# Antibody Fv variants against a stress-response A/B barrel domain-containing protein from Rhodospirillales

Target (unprefixed residues): MAKIAHIVLLGWTAAATDAQQQTCADALAALVGRIPGLVSYSGGPQMSPEPAGSGIDFGFTMIFADAAARDAYLPHPEHQRVIHEAIAPILRTVQVLDYALAD

Starting Fv (heavy H: and light L:, each numbered sequentially): VH: EVQLQQSGAELVKPGASVKLSCKASGYTFTSYFMHWVKQRPGQGLEWIGLIIPEFEVAYYNEKFKTRATLTVDKSSSTAYMQLSSLTSEDSAVYYCARNYSPNTFDPLAVWGTGTTVTVSS VL: QIVLTQSPALMAASPGEKVTITCSVSSSVDDGELHWYQQKSETSPKPWIYGTSNLASGVPIRFSGSGSGTSYSLTISSLEAEDAATYYCQQNDDQTSTFGGGTKLEIK

Structure prediction before any mutation:
Amino acid sequence: MAKIAHIVLLGWTAAATDAQQQTCADALAALVGRIPGLVSYSGGPQMSPEPAGSGIDFGFTMIFADAAARDAYLPHPEHQRVIHEAIAPILRTVQVLDYALAD
Amino acid sequence: EVQLQQSGAELVKPGASVKLSCKASGYTFTSYFMHWVKQRPGQGLEWIGLIIPEFEVAYYNEKFKTRATLTVDKSSSTAYMQLSSLTSEDSAVYYCARNYSPNTFDPLAVWGTGTTVTVSS
Amino acid sequence: QIVLTQSPALMAASPGEKVTITCSVSSSVDDGELHWYQQKSETSPKPWIYGTSNLASGVPIRFSGSGSGTSYSLTISSLEAEDAATYYCQQNDDQTSTFGGGTKLEIK
Repeated sequence: MAKIAHIVLLGWTAAATDAQQQTCADALAALVGRIPGLVSYSGGPQMSPEPAGSGIDFGFTMIFADAAARDAYLPHPEHQRVIHEAIAPILRTVQVLDYALAD
Repeated sequence: EVQLQQSGAELVKPGASVKLSCKASGYTFTSYFMHWVKQRPGQGLEWIGLIIPEFEVAYYNEKFKTRATLTVDKSSSTAYMQLSSLTSEDSAVYYCARNYSPNTFDPLAVWGTGTTVTVSS
Repeated sequence: QIVLTQSPALMAASPGEKVTITCSVSSSVDDGELHWYQQKSETSPKPWIYGTSNLASGVPIRFSGSGSGTSYSLTISSLEAEDAATYYCQQNDDQTSTFGGGTKLEIK
């Protein structure tokens, strides 16, 4: 079964503090080992000099073992806790791209 | 032809609860935020809150936070607002409204038809 | 919480007159966050001006918006009878939103 890349781009509110942003980054990274079938995580703050990156403050990629693992992640209690406790308080915008990895 | 079709008028007693619905069509429901707005007869617009359907996360005007509950049913593309402990001050038209841009806190683009709630003894 | 104060609350003007209505915001906002809506009697509000100065689809070019910081305005260069309505300003503040009290515009 093909692995799934789950890419999320986040924009933060103007009032978001450095501490809140760091808490969010840490909470997302900590999902590895708590979510069945979450193979790897990579994420970080925006550092592109390109104008097209305006409004995107943080991005991450999660690799799932297959589509079933990705589907189970979406409603997973640990994922939902990160959404409600870390992301939602500072969220301004979110974009998501999922695709199957070839080979 | 984005459309927001709201449920019919409600006549309710003080102290009761009401649950209003807003059925969305013509767009990907989970890609946009849904707002709720109150308007009393002859009065201005009052923002109640919004919900992010994808995450099922709601944000509220502090005035309504203890009495209003925003929910969605993603499978039917329907947003709901429940308002509890009704008083005559809650007699109003209630609108749902979708924002302009996918997944962003921005202004209200498409407004529903409105649902009239009348609270009377 | 941000407070939006519209002025005047009620006004009347004759066709052909220039009309200006104002919206004062209790603290400074990004000008991309202030918006205007038109509402006619017994209908839903319609988006009118967004991001301070951008006309919504179908809005006549006699309408314009301007402002920055704490002071914003909607201007009608030459009033027409169909412009009789109530106009609301609205501001988003991070994850919440607030409307002004409205300005009811009547035709003399």

All structures and outcomes were computed rather than measured, with each substitution's effect judged from how a structure prediction model scored the interface.

## H:p.Thr104Tyr and L:p.Asp94Asn

Computed binding went down with H:p.Thr104Tyr and L:p.Asp94Asn, so the starting design remained the baseline. In CDR-H3, H:Thr104 had hydrogen-bonded to target Thr93, whereas tyrosine only packed against it. In CDR-L3, L:Asn94 stayed against Thr13 but traded the aspartate's hydrogen bond to the Ala14 backbone for one from its own backbone to Arg92. H:Asn103 also gained packing on Gln95. The lost polar contacts may have outweighed these gains, though neither substitution was tested alone.

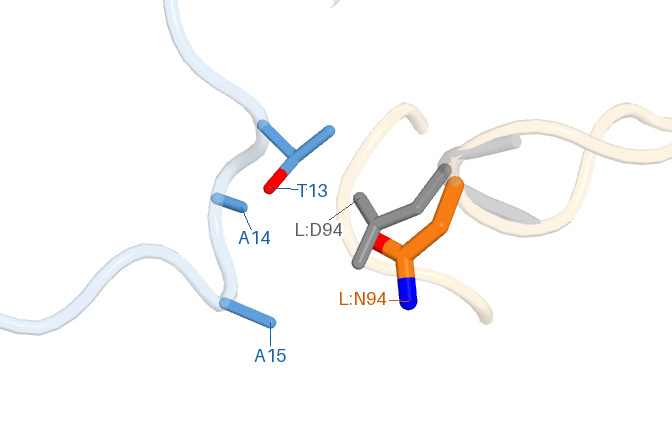
L:p.Asp94Asn near target Thr13, Ala14 and Ala15, with the old side chain gray, the new one orange and target residues blue. Throughout, dashed lines are the polar contacts of just the one model drawn; only those that persist from model to model count as bonds in the text.

## H:p.Val57Ile and L:p.Gln95Val

Together, H:p.Val57Ile and L:p.Gln95Val were predicted to weaken binding greatly. The model could not place this variant reliably, leaving only the old contacts as evidence. H:Val57, in CDR-H2, had rested on target His84 and Ala88. L:Gln95 had packed against Thr13 and hydrogen-bonded to the backbone of Ala88 and Leu91. Valine's side chain cannot form such bonds, a plausible cause, although the larger isoleucine may also have contributed.

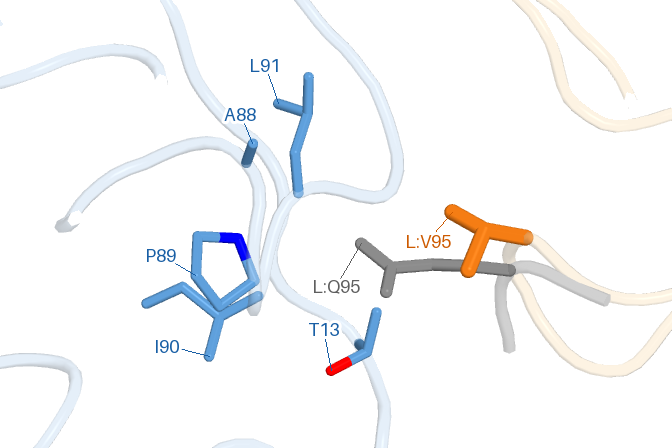
L:p.Gln95Val laid onto the baseline pose, with target Thr13 and Ala88 through Leu91.

## H:p.Glu56Asp

H:p.Glu56Asp left computed binding essentially level, and the baseline stood. Both acids merely grazed target His84, so shortening this peripheral side chain probably mattered little. Neighboring H:Val57 lost its packing on Ala88 without an evident penalty.

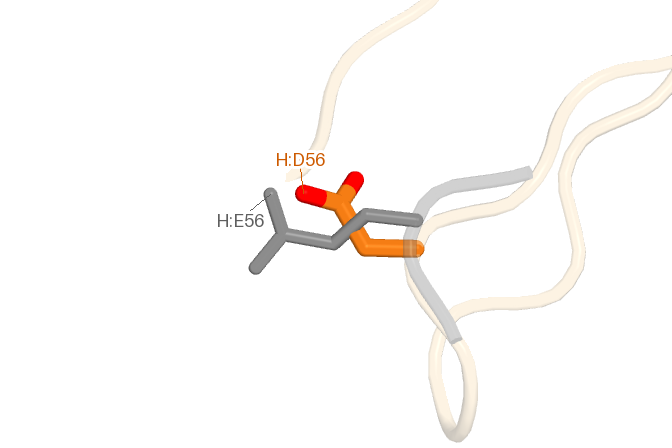
H:p.Glu56Asp, with no target residue near enough to be drawn.

## H:p.Asn103Tyr and L:p.Gln95Val

The variant carrying H:p.Asn103Tyr and L:p.Gln95Val underperformed severely in silico. No dependable pose emerged. H:Asn103 had lain along a target strand, packing on Val94 and using its backbone to hydrogen-bond with Thr93 and the Val94 backbone. A bulky ring might have disturbed that arrangement. However, L:Val95 had now appeared in two heavy losses, making removal of the glutamine the common suspect.

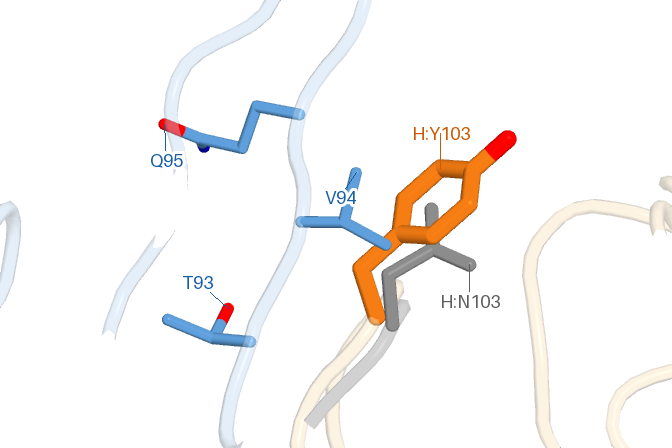
H:p.Asn103Tyr laid onto the baseline pose, with target Thr93, Val94 and Gln95.

## H:p.Phe105Met and L:p.Asp94Leu

Combining H:p.Phe105Met with L:p.Asp94Leu was far inferior by the score, and the binder's position became uncertain. H:Phe105 had packed against target Arg92, and L:Asp94 had contacted Thr13 and hydrogen-bonded to the Ala14 backbone. Methionine lacks the flat aromatic face that suits arginine, while leucine's side chain cannot accept a hydrogen bond. Either loss could have been responsible.

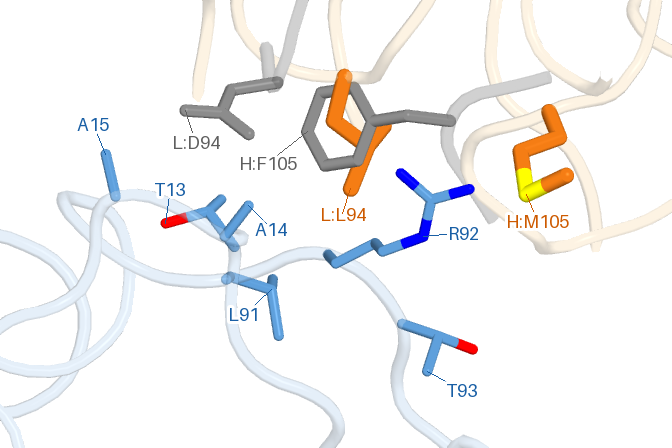
L:p.Asp94Leu and H:p.Phe105Met laid onto the baseline pose, with target Thr13 through Ala15 and Leu91 through Thr93.

## H:p.Tyr59Ile and H:p.Phe105Leu

H:p.Tyr59Ile with H:p.Phe105Leu lowered computed binding. H:Tyr59, in CDR-H2, had packed on target Ala88 and hydrogen-bonded to its backbone; isoleucine made no lasting contact. H:Leu105 formed a backbone hydrogen bond to Arg92 but lost the phenylalanine's packing there. Aliphatic side chains seemed poor replacements for these rings, though their separate costs were unknown.

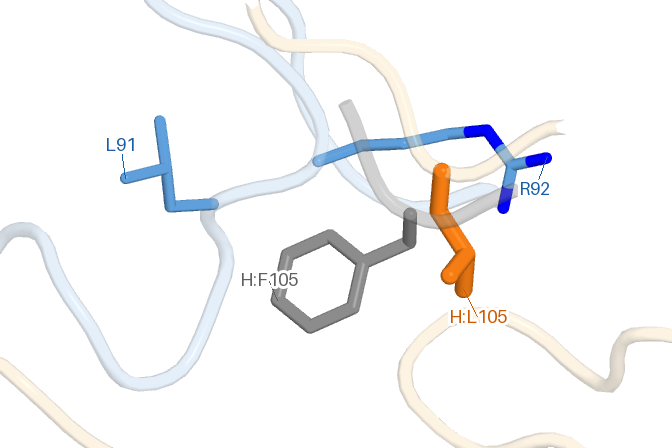
H:p.Phe105Leu beside target Leu91 and Arg92.

## H:p.Glu54Leu and H:p.Asn103Arg

H:p.Glu54Leu and H:p.Asn103Arg were jointly predicted to strengthen binding, and this variant became the baseline. In CDR-H2, H:Glu54 had made no stable contact, whereas leucine packed on target Val96. H:Arg103 rested against Thr93, giving up the asparagine's backbone hydrogen bonds and its packing on Val94. Replacing a charge with a nonpolar side chain beside a strand valine offered a reasonable explanation, but the comparison did not separate the two substitutions.

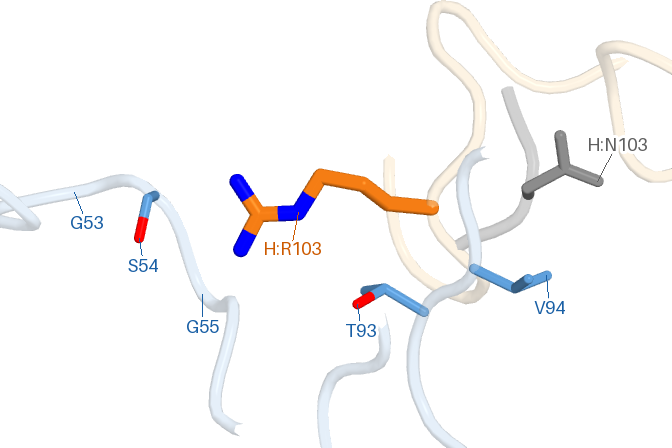
H:p.Asn103Arg with target Gly53, Ser54, Gly55, Thr93 and Val94.

## H:p.Thr104Val

The score hardly moved with H:p.Thr104Val, which was not carried forward. In the new baseline, H:Thr104 hydrogen-bonded to the backbone of target Arg92, while valine only brushed Thr93. Valine has threonine's shape without its hydroxyl, so that group appeared dispensable in this setting.

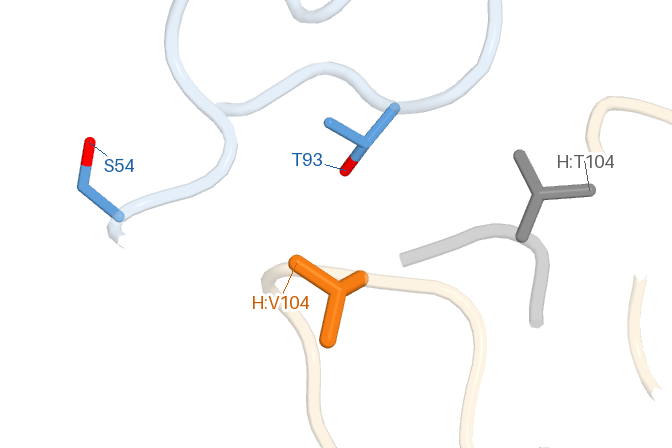
H:p.Thr104Val near target Ser54 and Thr93, with the earlier binder laid onto the new pose.

## H:p.Phe55Asn

Computed binding fell steeply with H:p.Phe55Asn alone, and no credible pose was found. H:Phe55 had covered a hydrophobic patch formed by target Ile83 on a helix, Leu91 on a loop and Val94 on a strand. A small polar amide probably could not cover this surface, marking the position as an important nonpolar anchor.

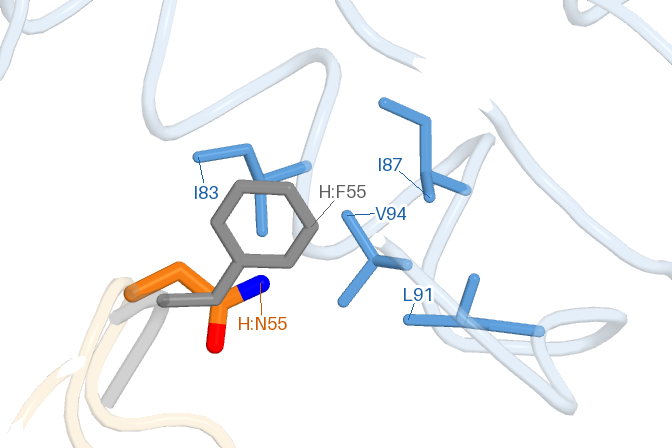
H:p.Phe55Asn laid onto the baseline pose, with target Ile83, Ile87, Leu91 and Val94.

## H:p.Glu56Asp and H:p.Tyr59Pro

Pairing H:p.Glu56Asp with H:p.Tyr59Pro gave a far inferior variant by the score. Neither new residue held a target contact: the faint touch on His84 disappeared, as did the tyrosine's hydrogen bond to the Ala88 backbone. Because H:Asp56 had been neutral on the earlier baseline, proline was the likelier cause. Besides removing the hydroxyl, it may have distorted the local backbone.

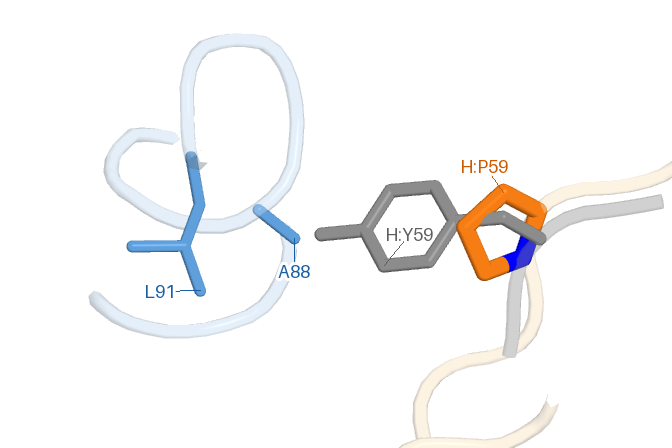
H:p.Tyr59Pro near target Ala88 and Leu91.

## H:p.Val57Phe

H:p.Val57Phe underperformed the baseline in silico. Valine had packed on target Ala88, and phenylalanine reached His84 as well, while H:Arg103 gained a backbone hydrogen bond to Thr93. These added contacts did not explain the decline; the ring may simply have fitted awkwardly against the helix.

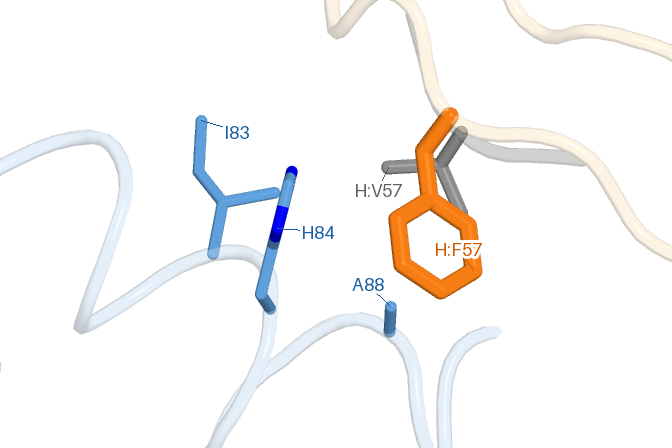
H:p.Val57Phe with target Ile83, His84 and Ala88.

## H:p.Tyr59Glu and L:p.Asp31Asn

H:p.Tyr59Glu plus L:p.Asp31Asn was predicted to weaken binding sharply, leaving the pose unresolved. L:Asp31, in CDR-L1, had no persistent target contact, whereas H:Tyr59 had hydrogen-bonded to the Ala88 backbone. A charged glutamate cannot donate a hydrogen bond to a backbone carbonyl, so suspicion fell mainly on H:Glu59, without excluding an indirect light-chain effect.

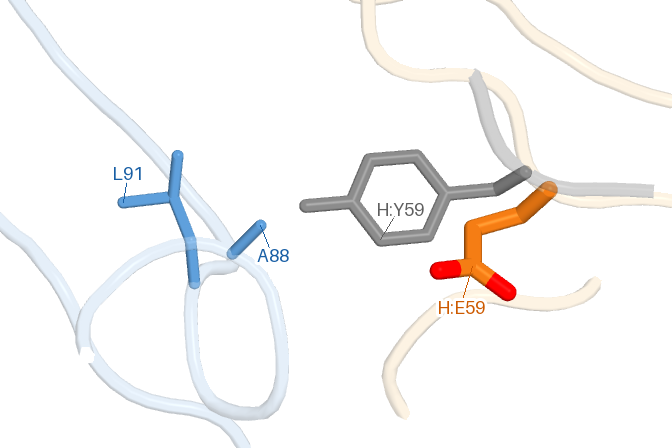
H:p.Tyr59Glu near target Ala88 and Leu91.

## H:p.Phe55Leu and H:p.Pro102His

Computed binding went up with H:p.Phe55Leu and H:p.Pro102His, and both entered the baseline. H:Leu55 kept packing on target Ile83 but, in this prediction, lost the ring's contacts with Leu91 and Val94. In CDR-H3, H:His102 retained the proline's packing on Gln95, hydrogen-bonded to that residue and added a backbone hydrogen bond to Thr93. Unlike proline, histidine offers a backbone NH and a polar side chain, both suited to an exposed strand. It may have driven the gain while leucine preserved enough hydrophobic cover, but neither was isolated.

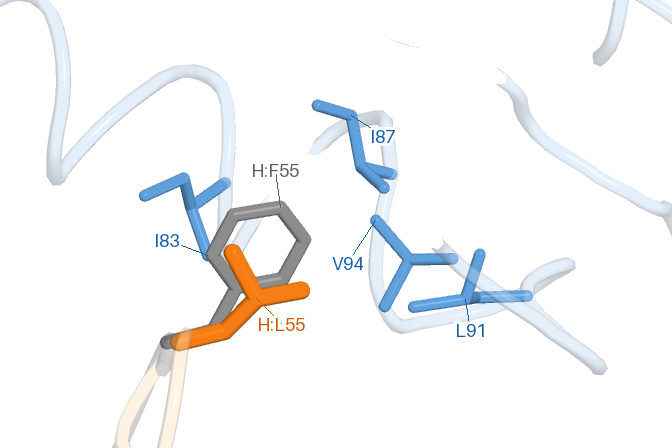
H:p.Phe55Leu with target Ile83, Ile87, Leu91 and Val94.

## H:p.Arg103Asn

The reversion H:p.Arg103Asn outperformed the baseline in silico and replaced it. Arginine had by then been lying against target Ser54, whereas asparagine packed on Thr93. H:His102 also gained a backbone-to-backbone hydrogen bond with Val94, suggesting that the shorter neighbor let CDR-H3 settle along the strand. This hinted that H:Leu54 had supplied the earlier gain, although the surrounding sequence had since changed.

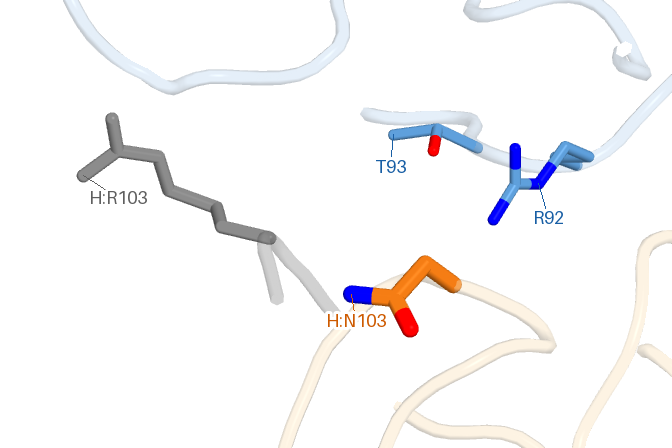
H:p.Arg103Asn near target Arg92 and Thr93, with the earlier binder laid onto the new pose.

## H:p.Leu55Ile and H:p.Tyr59Phe

H:p.Leu55Ile with H:p.Tyr59Phe proved inferior by the score and was not kept. In this baseline H:Leu55 touched target Ile83 and Val94; isoleucine retained only Ile83, and H:Leu54 also lost Val94. H:Phe59 still packed on Ala88 but lacked the hydroxyl to bond with its backbone. Both substitutions were conservative, yet each removed a specific contact that may have mattered.

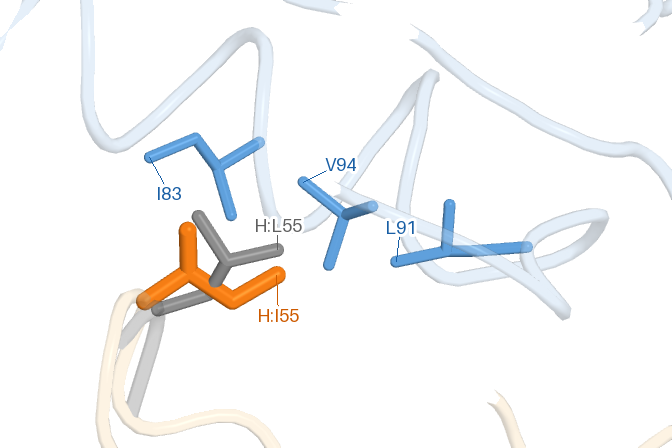
H:p.Leu55Ile with target Ile83, Leu91 and Val94.

## The final design

The best design carried H:p.Glu54Leu, H:p.Phe55Leu and H:p.Pro102His, with H:Asn103 restored and the light chain unchanged. It far outperformed the starting design in silico, and its interface was modelled with confidence.

Final Fv: VH: EVQLQQSGAELVKPGASVKLSCKASGYTFTSYFMHWVKQRPGQGLEWIGLIIPLLEVAYYNEKFKTRATLTVDKSSSTAYMQLSSLTSEDSAVYYCARNYSHNTFDPLAVWGTGTTVTVSS VL: QIVLTQSPALMAASPGEKVTITCSVSSSVDDGELHWYQQKSETSPKPWIYGTSNLASGVPIRFSGSGSGTSYSLTISSLEAEDAATYYCQQNDDQTSTFGGGTKLEIK

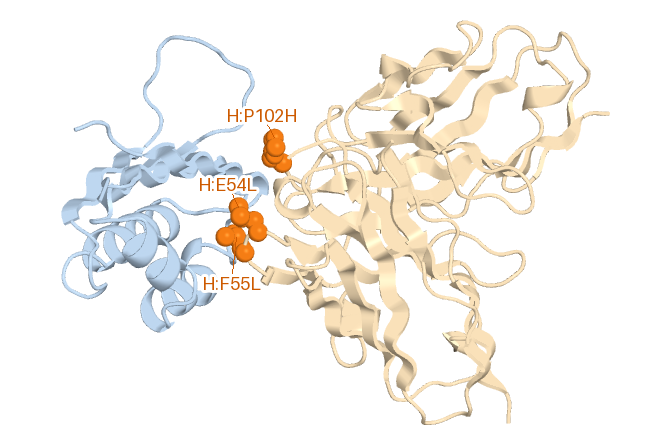
The final complex, with the target pale blue, the binder pale orange and side chains that differ from the start as orange spheres.

## What the predictions favored

The predictions favored nonpolar cover for target Ile83, Val94 and Val96, supplied by H:Leu54, H:Leu55 and H:Phe33. Position H:55 needed a sizeable hydrophobic side chain, with leucine or phenylalanine serving, while H:57 preferred compact valine to phenylalanine.

Along the Arg92–Gln95 strand, they favored backbone pairing from CDR-H3, with polar H:His102 meeting Gln95 and asparagine rather than arginine at H:103. Position H:104 tolerated threonine or valine. Target Arg92 was met by aromatic H:Phe105 and by salt bridges from L:Glu33 and L:Asp94.

The target's loops called for side chains that hydrogen-bond to backbone: H:Tyr59 to Ala88, L:Gln95 to Ala88, Pro89 and Leu91, and L:Asp94 to Ala14. Every variant replacing one of these, or H:Phe105, lost computed binding, although always alongside another substitution. The predictions argued against removing those groups, and most directly against a small polar residue at H:55 or a bulky ring at H:57.